Scientist: The target is the FAD assembly factor SdhE from Alphaproteobacteria: MTGNNPQVETEEPIENWRKRLTFRAWHRGTREMDLLMGSFAEKYIGGFDRTDLAFFEEILMNNDPDVYDWISGRKEPSAEISSKVLDLLLAHRFVEGGK

The starting design is an 87-residue minibinder: PRSYLEWLREYGPEVFRDYIEQSLAAIDRALAGRPSPSFRRTLRQLRRELEELREALDAIERTGDPEAERRFAAAFEEFRERLYAAL

Computed backbone of the complex, before any changes:
């Protein structure tokens, strides 16, 4: 069984999906997290296919402290959240953060 | 940085609606979690502001009026500034 939750939702145009996630990435809750997540989206989201967007959306559903703990190495992400998109985000922190 | 009027023009009202609805849902979850009295007061205030933003967004879609767009963008900016100050 494709464990998929059958998505009966109307298929959203991929560019609309990119726009929603870009906006959410820029509007976290602190200026630091806004910059980190927003700049990541600006750099990579145009190359994301629908599988990538689903992974990115899942990451964005998590609280900023949890996401920051993953980026800093304080906490291991679960197997369910792990993806090539999360790998890119972790690597992005090293380039942008500098602290 | 992009102004909220630029966001609205380039990305459309739906990105704001998505943000507002997700924020309202998060606030409702936090309220159900028995926050301290002062945090509860803050959450209720944010909830009211987000509901007002939703009404202002509805007015844009209902009227198509450029002044409604400017009012919404300004209100959203004020909301974000208050949020940054509170967090």
């Amino acid at each position: 069984m494709t464990g998929n939750n059958p998505q009966v939702e109307t298929e959203e145009p991929i560019e609309n999906w990119r726009k929603r996630l870009t906006f959410r990435a820029w509007h976290r809750g602190t200026r630091e997290m806004d910059l980190l997540m927003g700049s990541f989206a600006e750099k990579y989201i145009g190359g994301f296919d629908r599988t990538d967007l689903a992974f990115f959306e899942e990451i964005l559903m998590n609280n900023d402290p949890d996401v920051y703990d993953w980026i800093s190495g304080r906490k291991e992400p679960s197997a369910e959240i792990s993806s090539k998109v999360l790998d890119l985000l972790l690597a992005h922190r090293f380039v942008e953060g500098g602290k | 940085p992009r102004s909220y009027l630029e966001w609205l023009r380039e990305y459309g009202p739906e990105v704001f609606r998505d943000y507002i609805e997700q924020s309202l849902a998060a606030i409702d979850r936090a309220l159900a979690g028995r926050p301290s009295p002062s945090f509860r007061r803050t959450l209720r205030q944010l909830r009211r502001e987000l509901e007002e933003l939703r009404e202002a967004l509805d007015a844009i879609e209902r009227t198509g009026d450029p002044e409604a767009e400017r009012r919404f963008a300004a209100a959203f900016e004020e909301f974000r500034e208050r949020l940054y100050a509170a967090l």

Where do they meet?

Colleague: Mainly along a target helix bearing K19, R20, F23, R24 and W26, the loop from H27 to T30, and the next helix with R31 and D34. The binder's W7, V15, F16, Y19 and F76 gather around the target's F23, while its Y4, W7, Y19 and R80 meet H27. Salt bridges join binder D18 to target R20 and R24, binder R80 to D34, binder E81 to R31, and binder R2 to the more distant E42. All the structures and binding effects here are computed predictions, not experimental measurements.

Scientist: How would you rate E6Q as a substitution in the binder?

Colleague: Most likely neutral, by the prediction. Position 6 is in the binder's first helix, and neither glutamate nor glutamine keeps up a contact with the target, so removing the charge costs no interaction. The starting design remains the running best.

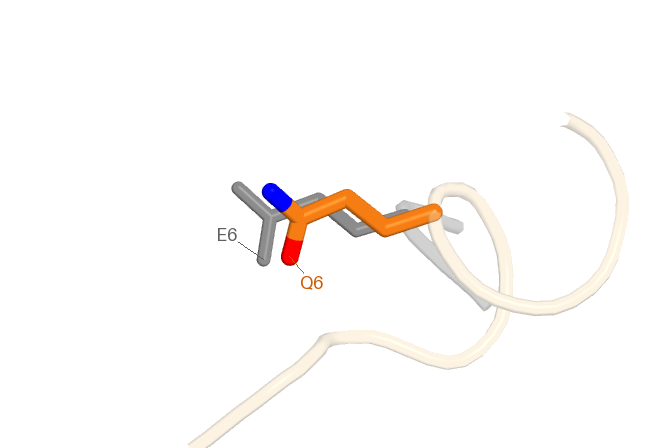
E6Q has no target residue near enough to draw; in the close-ups, the old side chain is gray, the new one orange and target residues blue. Each close-up shows one of several predicted models, with close polar atoms joined by dashes; the text counts only contacts that most of the models share.

Scientist: Does the Y11S mutant retain less affinity than the running best?

Colleague: Yes, it is predicted to retain less. The binder's Y11, also in the first helix, lays its ring against the target's K19 and T22, whereas serine only grazes K19. Binder Q22 picks up contact with target R24, but that apparently cannot replace the surface the ring covers. Tyrosine stays.

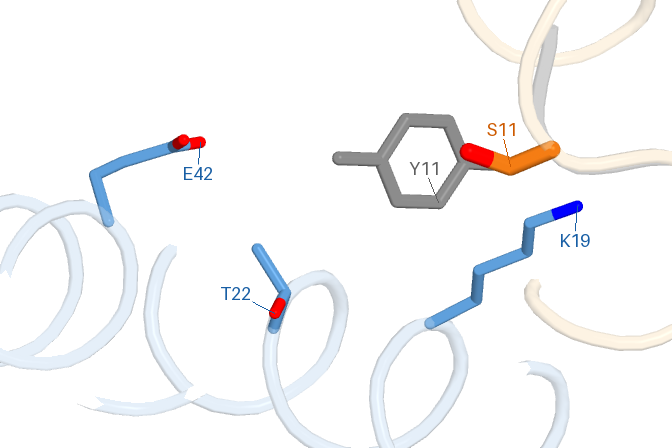
Y11S is shown with target residues K19, T22 and E42.

Scientist: Can I order R80K without worrying about losing binding?

Colleague: No, binding is expected to drop. From the binder's fourth helix, R80 rests against the target's H27 and forms a salt bridge with D34. Lysine keeps the H27 contact but loses the bridge. Positive charge alone seems insufficient, perhaps because pairing with D34 takes arginine's longer reach and broad guanidinium group. Arginine is kept.

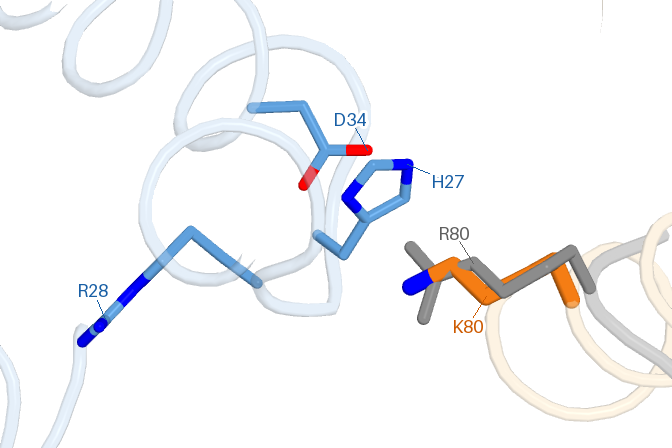
R80K is shown with target residues H27, R28 and D34.

Scientist: With V15M, is binding tightened or loosened?

Colleague: Greatly loosened, by the look of the prediction. In the binder's second helix, V15 nestles against the target's K19, R20 and F23, and methionine touches the same residues. The losses come elsewhere: binder Y4 gives up its hydrogen bond to target H27, and binder Y11 leaves target T22. The longer side chain may wedge the surfaces out of register, so valine stays.

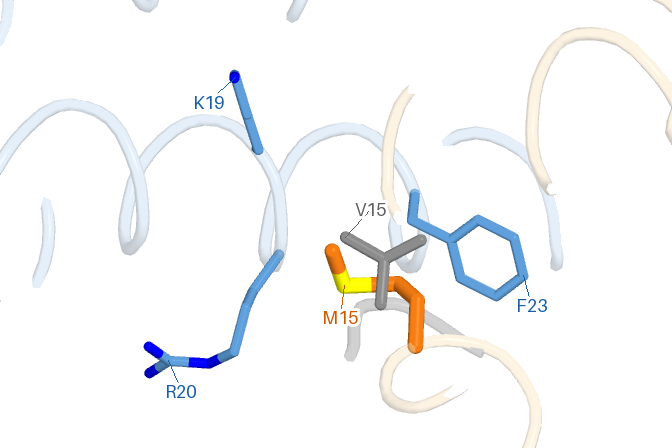
V15M is shown with target residues K19, R20 and F23.

Scientist: Does Y84R compromise recognition of the target?

Colleague: No, predicted recognition is about the same. Y84, in the binder's fourth helix, lies over the target's G29, T30 and R31 and hydrogen-bonds to D34. Arginine gives up that packing and brings a positive charge near R31, but forms a salt bridge with D34. The gain and the costs plausibly cancel, and the running best keeps its tyrosine.

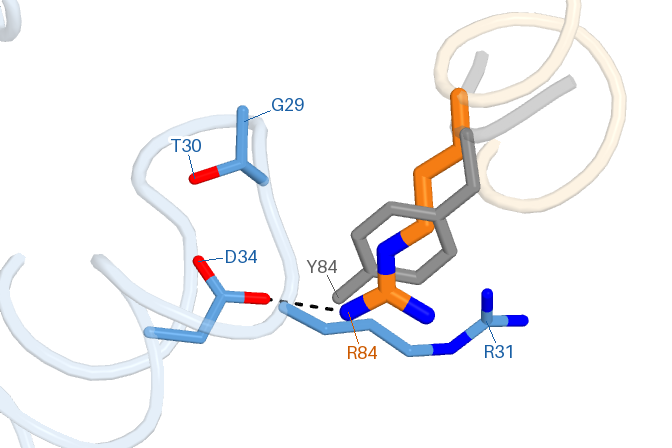
Y84R is shown with target residues G29, T30, R31 and D34.

Scientist: I only have budget for mutants that improve binding. Does Y84F qualify?

Colleague: It doesn't; computed binding goes down. Phenylalanine still covers the target's G29 and T30, but it has no hydroxyl to offer D34, and it loses touch with R31. The bridge from binder E81 to target R31 also disappears. Since tyrosine and arginine both engage D34 and fare similarly, I infer that this position needs a polar group for that carboxylate. Y84 stays.

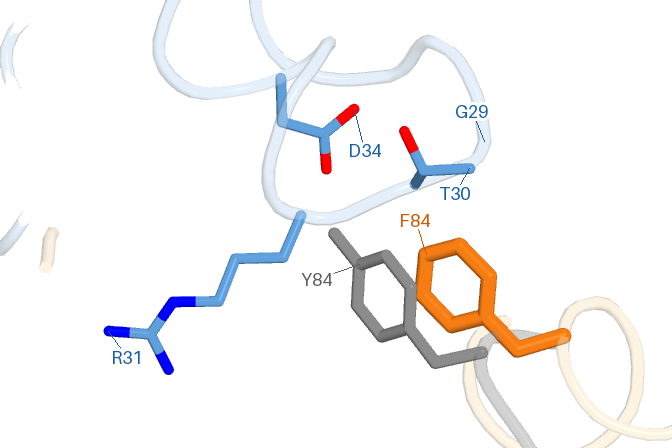
Y84F is shown with target residues G29, T30, R31 and D34.

Scientist: How does R80D rate?

Colleague: The prediction makes it very harmful. Aspartate keeps neither arginine's contact with the target's H27 nor its bridge to D34, and binder E81 loses target R31 too. Binder Q22 gains packing and a hydrogen bond with target R24, without rescuing the mutant. A short acid facing the acidic D34 probably adds repulsion to the lost contacts, which would explain a steeper fall than with lysine. We keep R80.

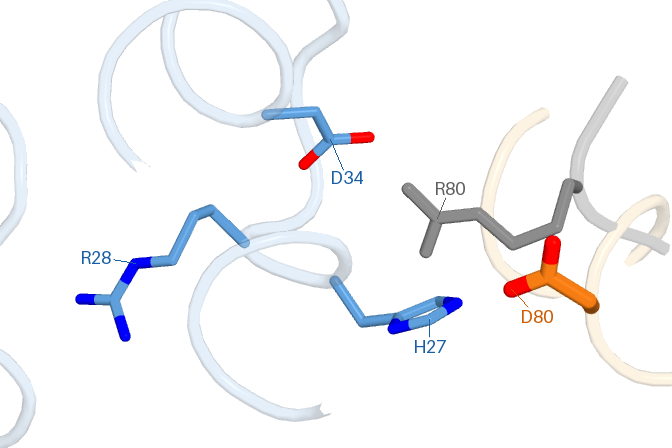
R80D is shown with target residues H27, R28 and D34.

Scientist: Does the L87N mutant hold less affinity than the running best?

Colleague: No, it is predicted to hold more. This is the binder's C-terminal residue, just beyond the fourth helix. Neither leucine nor asparagine makes a lasting target contact in this comparison, so the contacts don't explain the gain. L87N is carried forward as the new running best.

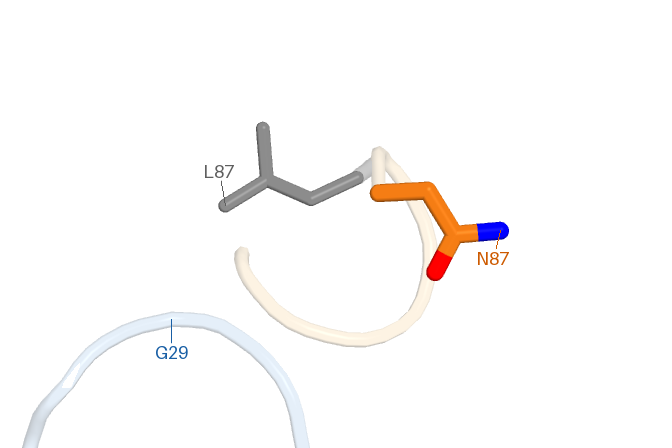
L87N is shown with target residue G29.

Scientist: Could I order E10D on top of that without risking binding?

Colleague: Yes, modelled binding holds steady. E10, in the binder's first helix, only brushes the target's K19, and aspartate does likewise. The charge is preserved, and shortening the side chain breaks no firm interaction. With nothing gained, the running best keeps E10.

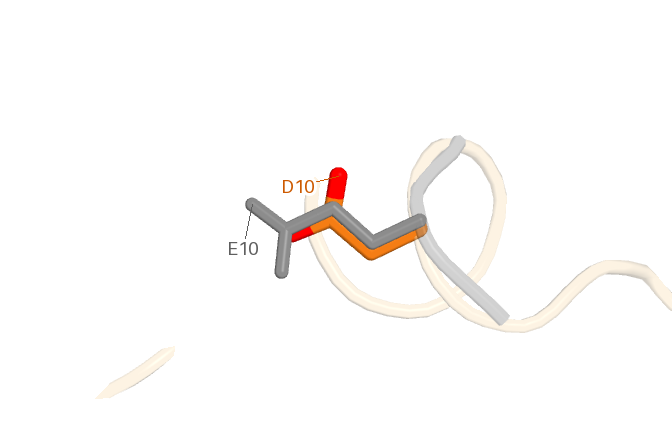
E10D is shown with no target residue close enough to draw.

Scientist: Does Q22V tighten binding or loosen it?

Colleague: It tightens it, going by the prediction. In the running best, Q22 of the binder's second helix leans on the target's R24, and valine does too. Elsewhere, binder R80 gains a hydrogen bond to the backbone of target R28, while binder R2 loses its bridge to target E42. A compact nonpolar group may suit the hydrocarbon stretch of R24 and let the binder settle differently, though that is inference. The running best becomes Q22V/L87N.

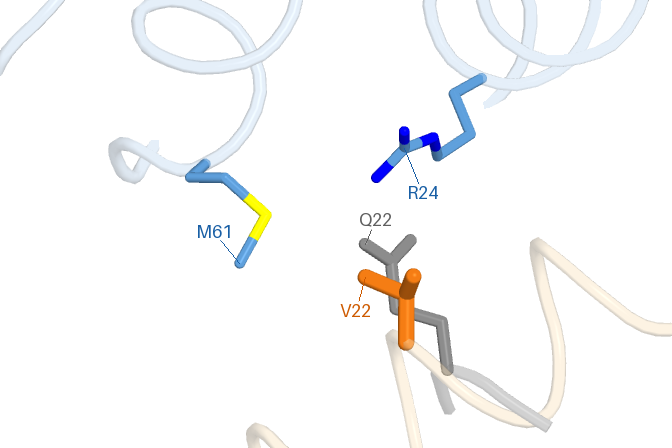
Q22V is shown with target residues R24 and M61.

Scientist: Is recognition compromised by Y19E?

Colleague: Yes, predicted recognition suffers severely. The binder's Y19, in the second helix, spans the target's F23 and H27, while glutamate reaches only F23. Binder V22 also comes away from target R24, and binder R80 loses target D34, though it gains a hydrogen bond to the H27 backbone. Replacing a ring with a charge in this aromatic cluster probably unsettles the surrounding interface. Tyrosine is retained.

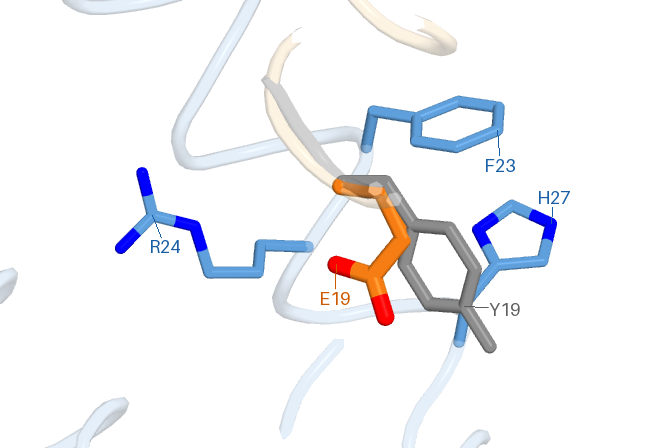
Y19E is shown with target residues F23, R24 and H27.

Scientist: Does F76A earn a place in a budget reserved for improvements?

Colleague: It doesn't; predicted binding falls. F76 reaches from the binder's fourth helix to the target's F23, and alanine is too short to do so. Binder Y4 picks up contact with F23, but binder R80 loses its hydrogen bond to the target's R28 backbone. The missing ring likely leaves a gap in the hydrophobic packing, so F76 stays.

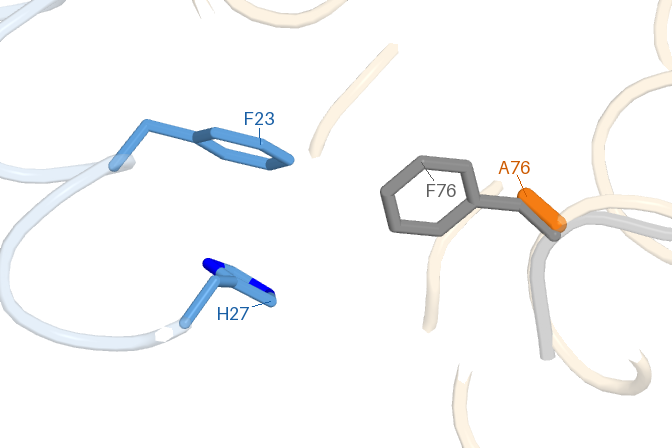
F76A is shown with target residues F23 and H27.

Scientist: What rating would you give R80A?

Colleague: Harmful, most likely, as modelled. Alanine forfeits the contact with the target's H27, the hydrogen bond to the R28 backbone and the bridge to D34. In addition, binder Y4 loses its hydrogen bond to H27, and binder E81 and Y84 both let go of target R31. Arginine seems to brace this whole region, a job that lysine, aspartate and alanine each fail to match. It stays.

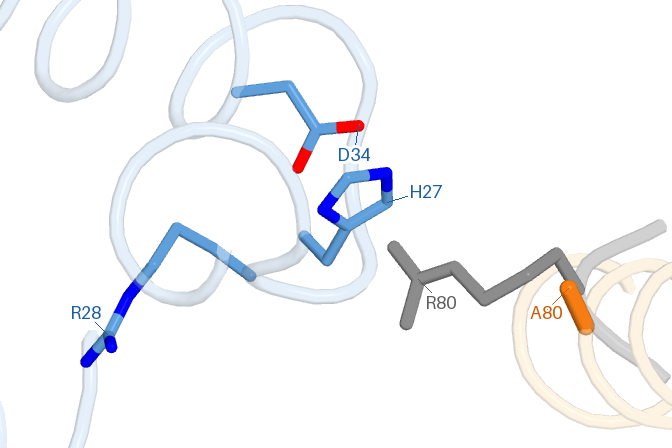
R80A is shown with target residues H27, R28 and D34.

Scientist: Does the L83I mutant retain less affinity than the running best?

Colleague: No, its computed affinity is about the same. L83, in the binder's fourth helix, skims the target's R28 and G29, while isoleucine sits more firmly against G29. The two are alike in size and hydrophobicity, and the closer touch apparently adds little. Leucine remains.

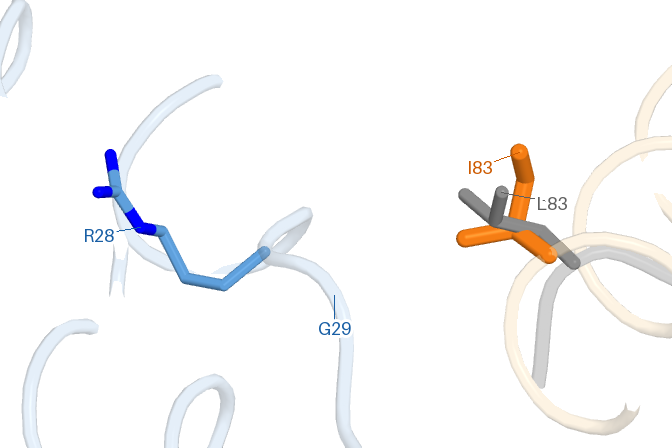
L83I is shown with target residues R28 and G29.

Scientist: Can I order D18N without fear of losing binding?

Colleague: No, binding is expected to drop sharply. D18, in the binder's second helix, lies against the target's R20 and R24 and forms salt bridges with both. Asparagine has nearly the same shape but no charge, and it keeps only the packing against R20. That points to the negative charge as what matters beside these arginines. Aspartate is kept.

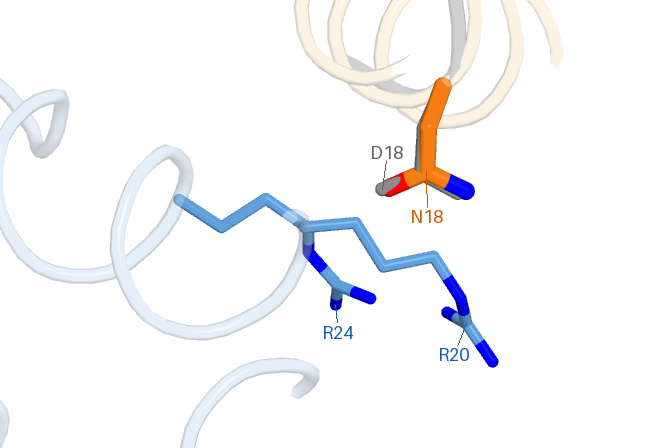
D18N is shown with target residues R20 and R24.

Scientist: And with V15S, is binding tighter or looser?

Colleague: Looser, the prediction suggests. Serine still meets the target's F23 but loses valine's contacts with K19 and R20, and a new contact between binder Y11 and target F23 doesn't make up for that. Serine appears too small and polar, and methionine too long, so this spot seems to call for a compact hydrophobic group. V15 stays.

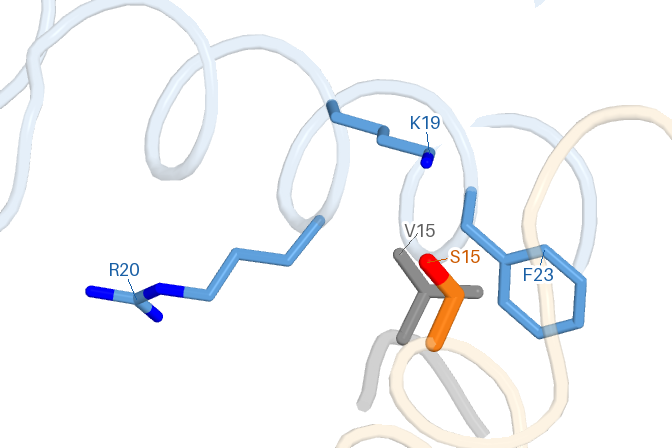
V15S is shown with target residues K19, R20 and F23.

Scientist: Does E81Q compromise recognition?

Colleague: No, predicted recognition is essentially unaffected. E81, in the binder's fourth helix, forms a salt bridge with the target's R31, which glutamine only grazes. Binder Y4 meanwhile gains contact with target F23. That may compensate, or the bridge may simply contribute little. The running best is unchanged.

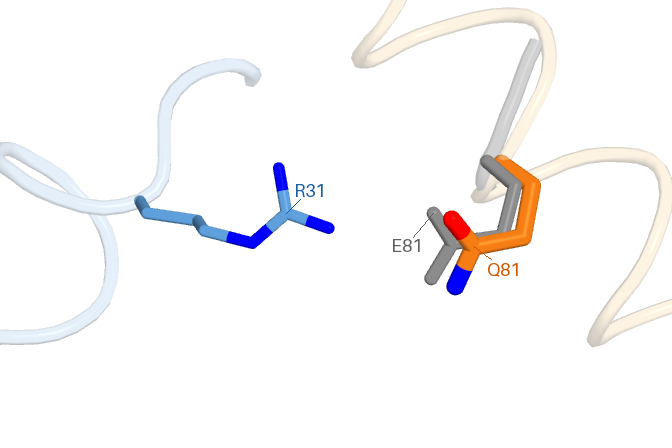
E81Q is shown with target residue R31.

Scientist: Which design comes out best overall?

Colleague: Q22V/L87N, which is predicted to bind far better than the start, with a confidently modelled interface. In this final structure, binder N87 hydrogen-bonds to the backbone of target G29. That contact is not evident when the substitution first appears, so it is only a possible reason for the benefit.

The final sequence is: PRSYLEWLREYGPEVFRDYIEVSLAAIDRALAGRPSPSFRRTLRQLRRELEELREALDAIERTGDPEAERRFAAAFEEFRERLYAAN

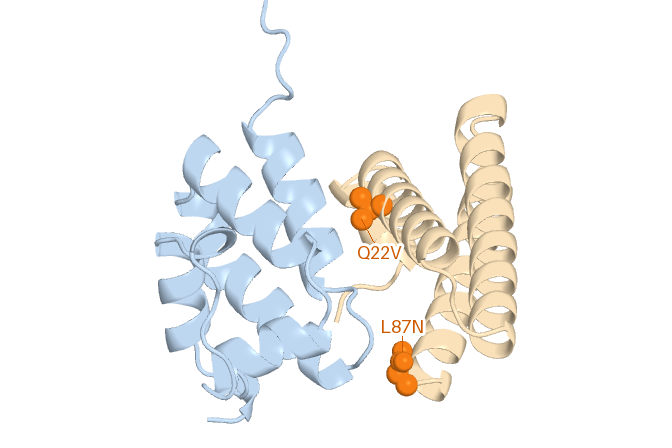
The whole final complex is shown with the target in pale blue, the binder in pale orange and the side chains that differ from the start as orange spheres.

Scientist: So what does this target want from a binder?

Colleague: The predictions favor an aromatic cradle around the target's F23 and H27, including binder Y19 and F76. Binder Y4, W7 and F16 contribute contacts there too, though no mutant tests them. At binder position 11 they favor a large ring covering target K19 and T22, and at position 15 a snug valine.

Among the polar contacts, they favor a negative charge at binder 18 for target R20 and R24, arginine at binder 80 for target H27, the R28 backbone and D34, and tyrosine or arginine at binder 84 to engage D34. Valine at binder 22 and asparagine at 87 supply the predicted gains, while positions 6, 10, 81 and 83 tolerate the conservative substitutions tried.

On the binder, the predictions argue against shrinking the rings at 11 and 76, putting an acid at 19 or 80, lengthening or shrinking V15, or neutralizing D18. Even the seemingly mild R80K and Y84F are expected to weaken binding, and each gives up its hold on the target's D34.